# Shaping a nanobody against a bacterial DUF86 protein

An aspartate stands out on one helix of this bacterial DUF86 domain-containing protein, offering a charged hydrogen-bond acceptor beside a patch of isoleucines and leucines. Our binder is a nanobody directed at that site.

Target sequence: MAKDPKLYADHLLEAIANIEEDIAGHDFDSFRSDRRAKQLVERNLEIISEASRRLPDRLKAKENEIEWKAIAGIGNILRHDYHDSHPVILWETCKKDLARLKAAVIRIRRELAREKSRDRDLSL

Starting nanobody: QLQLVESGGGLVQAGGSMRLSCAASGSSGINNMGWHRQAPGKQRELVAAITFLVTSYDDSVKGRFTISRDNTKNTVYLQMNSLKVEDTAVYYCARKGDLSPEYKYWGQGTQVTVSS

The two are predicted to dock like this:
């Protein structure tokens, strides 16, 4: 049977938390020169990408400020475009954009929990 | 060499709609792009931005403007609906620099005029 979509929301949120922890002591200049920090961020962005593809399309559609198609293809976007832009893209993602993705995924997880409760008929 | 070329501006009546396009040439991607505008006598302001995770908007245009991209055409769009006279400005497409997170590469601008 298909896995519970809430599990993928949890995996996504865990990967975001890992990124937040991994960059907590950096500014852009220290991040740009830290190969290991960049690699950890890239690894967690791929986890985010994989988990995002498993979230229900109907709920992702309600979060129209999130670039779900681009998130699903993160590896291709990072590789195709950017040894020159790569640290800026990673840094902006981590410092400016992840909070909005986090909030959207929390809303999706909450709605998944609400739908599961609604589907149960406690009056019968 | 990166070039950004805006198109689609012009004259439109208040309440109308218009779509701006920004074609990027060269080998660089369109993942950290923004639309800015500058009205006469005002500072240039960021109106909408697109990254590979999110879009964002100035409060004055939220709900009326939509930024989007087409990677196959290497083009970013600004769909502007419910236009107001105060939206009159020169609109610039911009991309962030490679070595700093500031907008560094700019198009020539396209005039949008909203008549009452």
């Amino acid at each position: 049977m298909a896995k519970d979509p809430k599990l993928y929301a949890d995996h996504l949120l865990e990967a975001i938390a890992n990124i937040e922890e991994d960059i907590a002591g950096h500014d852009f200049d220290s991040f740009r020169s830290d190969r290991r920090a960049k690699q950890l961020v890239e690894r967690n962005l791929e986890i985010i990408s994989e988990a995002s593809r498993r979230l229900p399309d109907r709920l992702k559609a309600k979060e129209n400020e999130i670039e779900w198609k681009a998130i699903a293809g993160i590896g291709n976007i990072l590789r195709h475009d950017y040894h020159d832009s790569h640290p800026v893209i990673l840094w902006e993602t981590c410092k400016k954009d992840l909070a909005r993705l986090k909030a959207a995924v929390i809303r999706i997880r909450r709605e998944l929990a609400r739908e599961k409760s609604r589907d149960r008929d406690l009056s019968l | 060499q990166l070039q950004l070329v805006e198109s689609g501006g012009g004259l439109v009546q208040a309440g109308g709609s218009m779509r701006l396009s920004c074609a990027a040439s060269g080998s660089s991607g369109i993942n950290n792009m923004g639309w800015h505008r500058q009205a006469p006598g005002k500072q240039r302001e960021l109106v909408a931005a697109i990254t590979f995770l999110v879009t964002s908007y100035d409060d004055s245009v939220k709900g009326r403007f939509t930024i989007s991209r087409d990677n196959t055409k290497n083009t970013v769009y600004l769909q502007m609906n419910s236009l107001k006279v105060e939206d009159t400005a020169v609109y610039y497409c911009a991309r962030k620099g490679d070595l700093s997170p500031e907008y560094k590469y700019w198009g020539q601008g396209t005039q949008v005029t909203v008549s009452s």

All structures and outcomes here are computed predictions, and experiments might show something different. Numbering is sequential along each chain and follows no antibody scheme.

At the start, binder T51 in CDR2 hydrogen-bonds to that aspartate, target D97. Binder F52 and L53 rest on hydrophobic side chains, while the backbones of L53 and T55 pair with those of target E67 and E65. CDR3 lies near target F28 and E92. Each mutant is made from, and compared with, the best nanobody so far, called the template.

## 1. D to T at position 98

Changing D to T at position 98 is predicted to be tolerated, without gain. In CDR3, the aspartate grazes target S85 and V88, whereas threonine settles against S85. That closer contact seems to matter little, and the template stays.

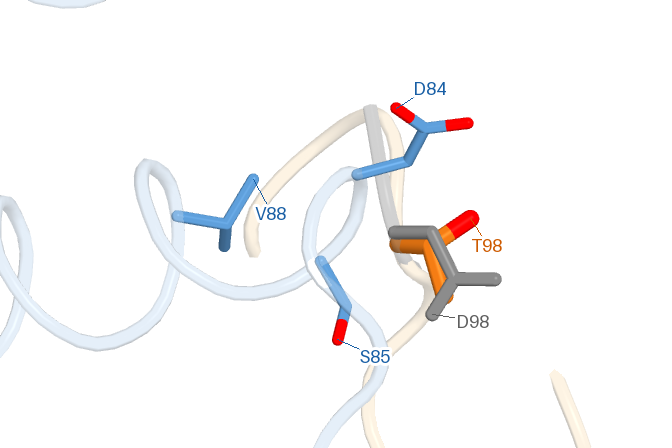
D to T at position 98 near target S85 and V88, with the old side chain gray, the new one orange and target residues blue. Dashes in these pictures mark polar contacts in a single prediction; a bond that most other predictions lack is treated as absent in the text.

## 2. F to H at position 52

F to H at position 52 is computed to be neutral and is not kept. Phenylalanine lies against target I77, L78 and I89. In a shifted pose, the more polar histidine meets I89, E92 and T93, hydrogen-bonds to E92 and makes a backbone hydrogen bond with D97. Packing lost at binder T51, L53 and T55 may offset these gains.

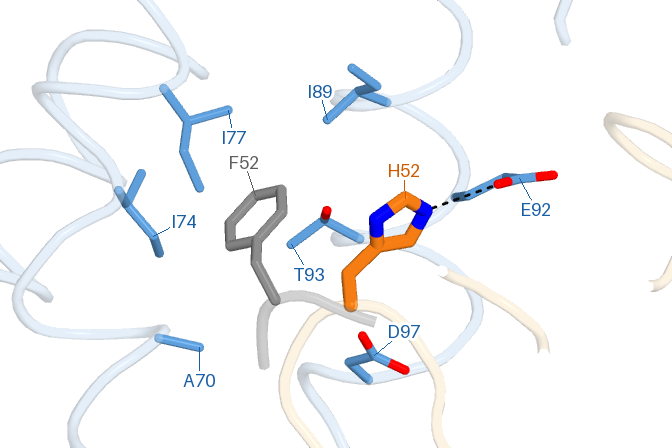
F to H at position 52, with target I77, I89, E92, T93 and D97.

## 3. L to F at position 53

With L to F at position 53, the mutant is about level by the score, so leucine remains. Leucine touches target I71, T93, D97 and L98, and the larger ring adds L45, I74 and L101. This pocket apparently has spare room, but filling it brings no clear benefit here.

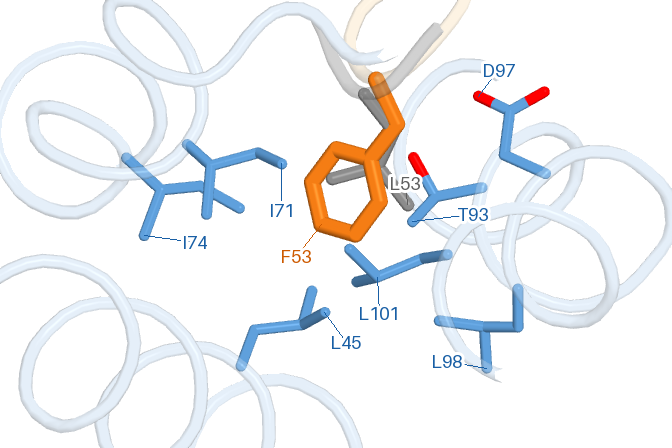
L to F at position 53, among target L45, I71, I74, L98 and L101.

## 4. L to T at position 99

L to T at position 99 leaves predicted stability about the same. Both side chains only skim target F28, R32 and V88, which may explain the indifference. The template keeps leucine.

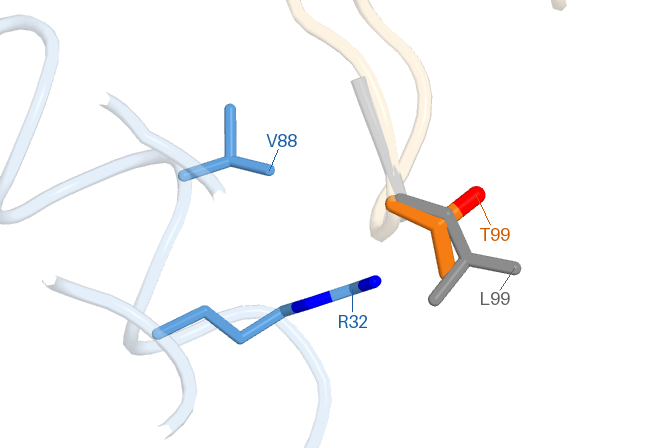
L to T at position 99, near target R32 and V88.

## 5. I to R at position 30

I to R at position 30 is predicted to destabilize the complex and is dropped. This CDR1 isoleucine has no consistent target contact, and the mutant cannot be placed reliably, so contacts do not explain the loss.

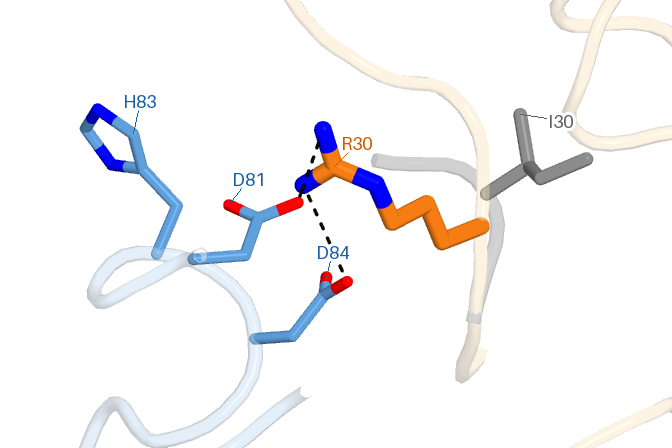
I to R at position 30, with target D81, H83 and D84.

## 6. S to Y at position 56

The change of S to Y at position 56 is predicted to be tolerated but no better, and serine stays. Serine hardly reaches target R100, while tyrosine lies against it. Leaning on a flexible arginine may be worth little.

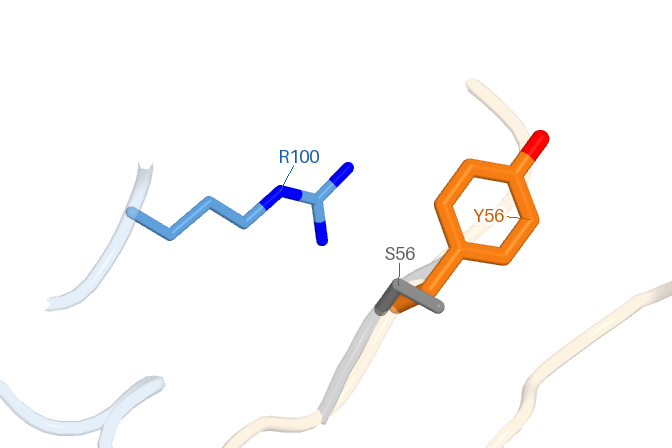
S to Y at position 56, beside target R100.

## 7. F to Q at position 52

F to Q at position 52 is predicted to stabilize the complex. The ring's contacts with target I77, L78 and I89 give way to a backbone hydrogen bond with D97, and the pose shifts. Binder N32 gains a hydrogen bond to target E92, and binder L53 a backbone hydrogen bond with D97. These bonds plausibly outweigh the lost packing and the broken salt bridge from binder K96 to E92. This mutant becomes the template.

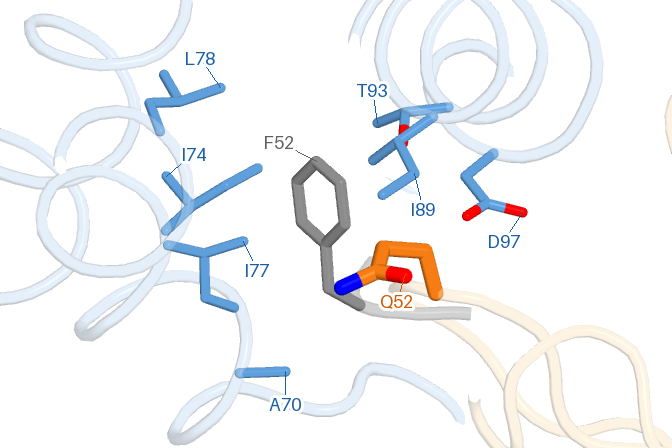
F to Q at position 52, with target I77, L78, I89 and D97.

## 8. L to F at position 53 and T to L at position 55

Together, L to F at position 53 and T to L at position 55 are computed to be favorable. Binder F53 reaches target L101 while giving up A70 and I74. Binder L55 loses threonine's backbone hydrogen bond with target R100 but lies along E65 as well as E67. Both keep their backbone pairing, and binder Q52 now nestles against target T93 and D97. The loop may fit more snugly, though neither change is tested alone on this template. Both are carried forward.

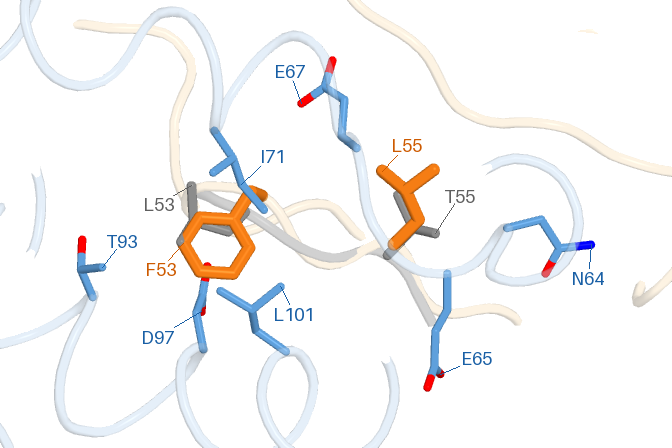
L to F at position 53 and T to L at position 55, with target E65, E67, I71 and L101.

## 9. Q to F at position 52 and F to L at position 53

Combining Q to F at position 52 with F to L at position 53 is expected to give a much weaker binder. Binder F52 returns to target I77, L78 and I89, while L53 still occupies the pocket. The pose shifts, both positions lose their backbone hydrogen bonds with target D97, and binder N32 releases target E92. Evidently L55 cannot sustain the gains alone, and the template stands.

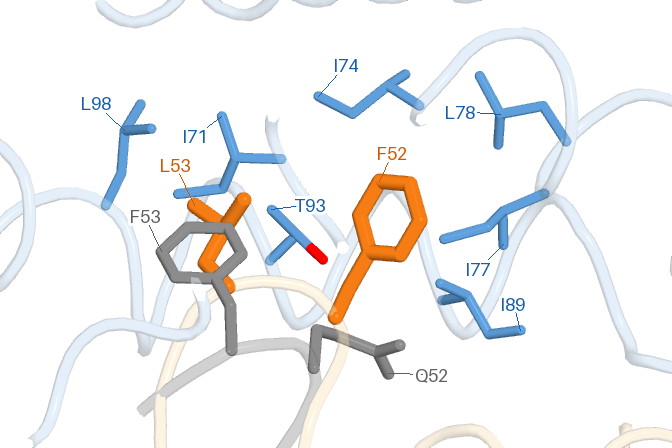
Q to F at position 52 and F to L at position 53, with target I71, I77, L78 and I89.

## 10. Q to R at position 52

Q to R at position 52 is predicted to be severely damaging and is discarded. Arginine retains the backbone hydrogen bond with target D97 but trades glutamine's packing against T93 and D97 for I89. Its long, charged side chain may fit poorly here, despite the acidic neighbors.

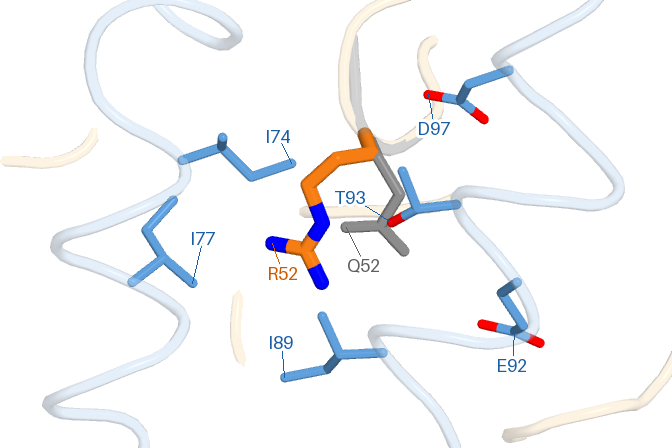
Q to R at position 52, near target I89, E92, T93 and D97.

## 11. F to W at position 53 and D to F at position 98

The mutant with F to W at position 53 and D to F at position 98 is far inferior by the score. Beforehand, binder F53 sits against target I71 and L101, and binder D98 against target V88. Afterward, no dependable pose emerges. Tryptophan may overfill the pocket, but either change could be responsible, and neither is kept.

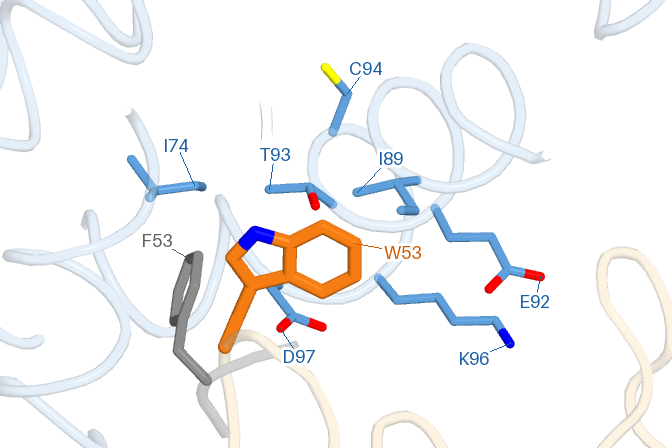
F to W at position 53, laid onto the template's pose, with target I74, T93 and D97.

## 12. Q to H at position 52

Q to H at position 52 is computed to be strongly unfavorable, so glutamine stays. Histidine preserves the backbone hydrogen bond with target D97, but its packing moves from T93 and D97 to I77 and I89. As with arginine, that bond alone appears insufficient.

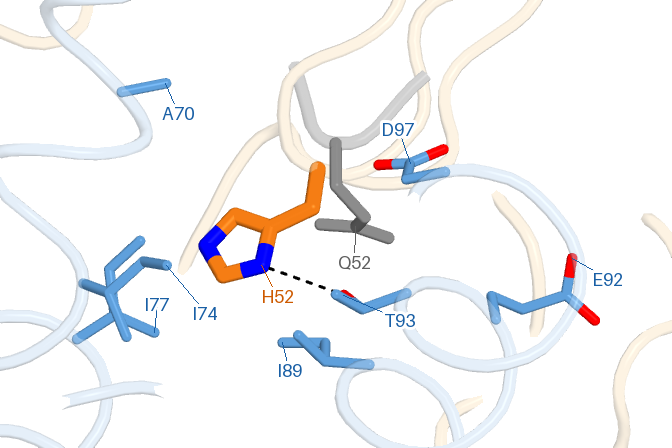
Q to H at position 52, with target I77, I89, T93 and D97.

## 13. P to D at position 101

P to D at position 101 is predicted to be advantageous and enters the template. This CDR3 proline has no lasting target contact, whereas aspartate just reaches target K96. Binder V54 also gains a backbone hydrogen bond with target D97. Charge attraction or a freer loop could contribute, though so light a contact settles neither.

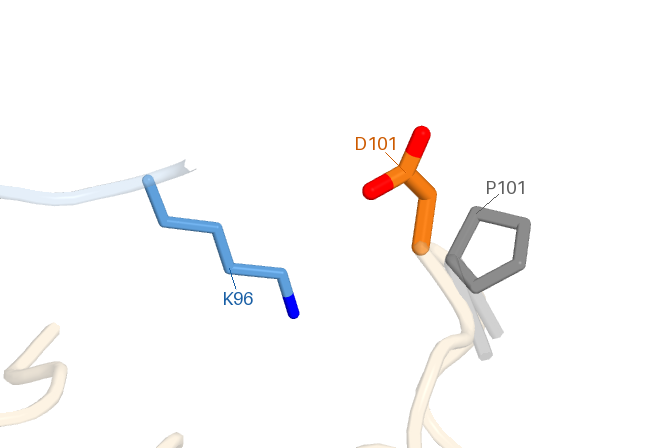
P to D at position 101, near target K96.

## 14. S to D at position 100

S to D at position 100 is computed to be neutral and is not adopted. Serine has a backbone hydrogen bond with target K96, while aspartate only brushes K96 and E92. Any attraction to the lysine may be cancelled by the glutamate and the lost bond.

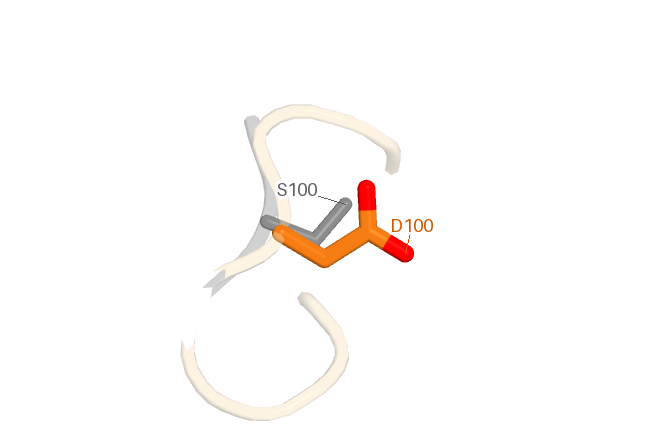
S to D at position 100, with no target residue close enough to draw.

## 15. G to Q at position 97

Changing G to Q at position 97 makes little predicted difference, and glycine remains. It scarcely meets target E92, and glutamine finds no steady partner, so the added polar group seems to go unused.

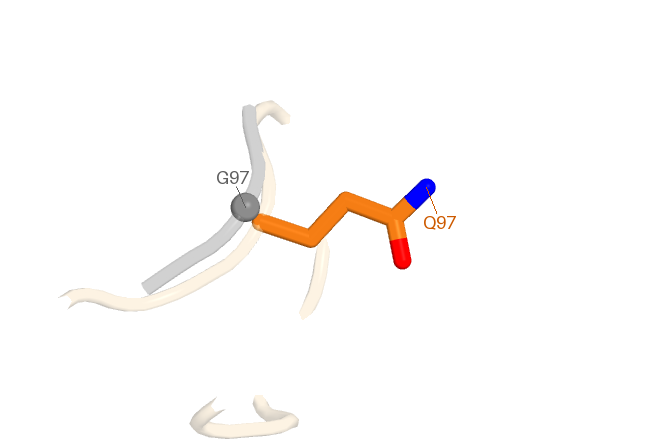
G to Q at position 97, with no target residue near enough to show.

## 16. F to Y at position 53

F to Y at position 53 is predicted to destabilize the complex greatly. Tyrosine keeps this position's backbone bonds but loses target L101 and picks up A70, while binder V54 loses its bond with target D97. The hydrophobic pocket probably accommodates a hydroxyl poorly, displacing the ring. Phenylalanine is retained.

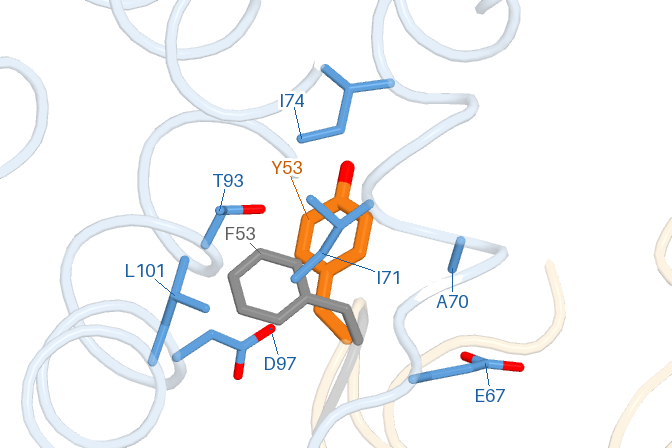
F to Y at position 53, among target A70, I71, I74, D97 and L101.

## 17. I to V at position 50

With I to V at position 50, the mutant is expected to be a stronger binder and becomes the template. Both side chains merely graze target E67, and binder F53 loses its contact with target I74. The contacts do not account for this gain.

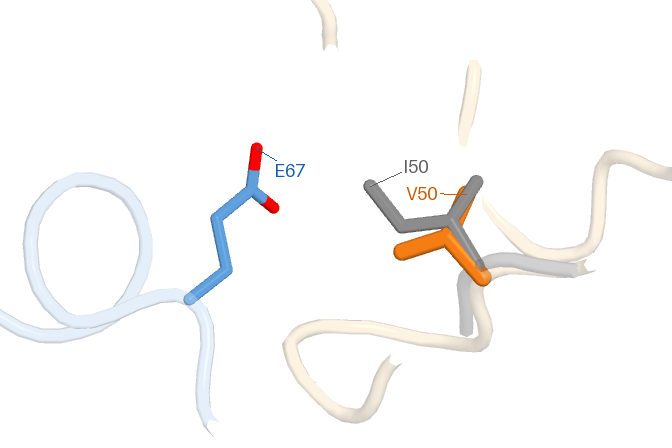
I to V at position 50, near target E67.

## 18. Q to Y at position 52

Q to Y at position 52 is predicted to be tolerated, with no advantage, so the template is unchanged. Tyrosine keeps the contact with target T93 and the backbone bond with D97, adds packing against I89 and E92, and hydrogen-bonds to E92. Binder N32 also gains a hydrogen bond to target K96. Bulk alone therefore seems not to explain the earlier losses here.

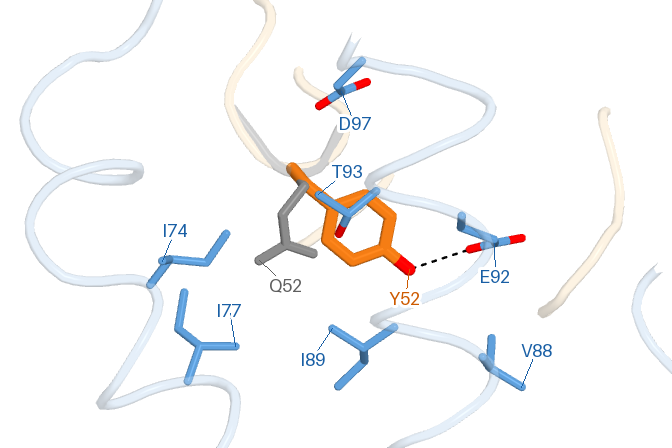
Q to Y at position 52, with target I89, E92, T93 and D97.

## What this target wants

The best design is mutant 17, far superior to the start by the score and with a confidently predicted interface. It carries V50, Q52, F53, L55 and D101.

Final nanobody: QLQLVESGGGLVQAGGSMRLSCAASGSSGINNMGWHRQAPGKQRELVAAVTQFVLSYDDSVKGRFTISRDNTKNTVYLQMNSLKVEDTAVYYCARKGDLSDEYKYWGQGTQVTVSS

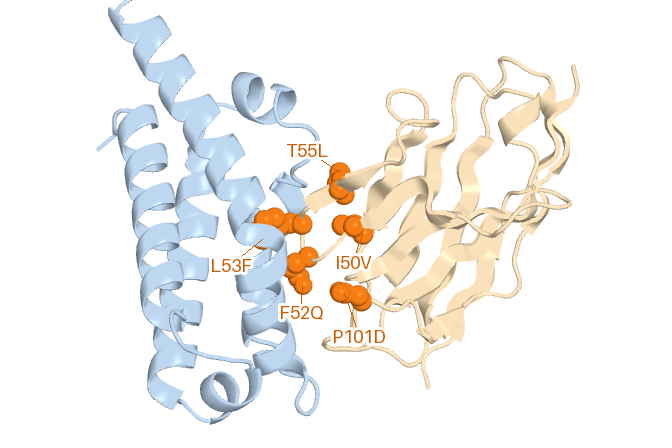
The final complex, with the target pale blue, the binder pale orange and side chains that differ from the start as orange spheres.

The predictions favor an interface carried by CDR2. Binder residues 51 to 54 hydrogen-bond with target D97, mostly through backbone, and the backbones of 53 and 55 pair with target E67 and E65. The preferred combination puts phenylalanine at 53, against target I71 and L101, with leucine at 55 and the smaller valine at 50. Position 52 favors glutamine and accepts tyrosine. Both are uncharged, polar and touch target T93 on the later templates, although that contact brings histidine no gain on the starting design.

Around this core, binder N32 hydrogen-bonds to target E92, framework R69 forms a salt bridge with target E67, and binder D98 and L99 together cover target F28, V88 and E92. Aspartate is favored at binder position 101, near target K96, but a second one at 100 adds nothing.

The predictions argue against arginine, histidine or phenylalanine at binder position 52, tyrosine at 53, arginine at 30, and the pairing of tryptophan at 53 with phenylalanine at 98.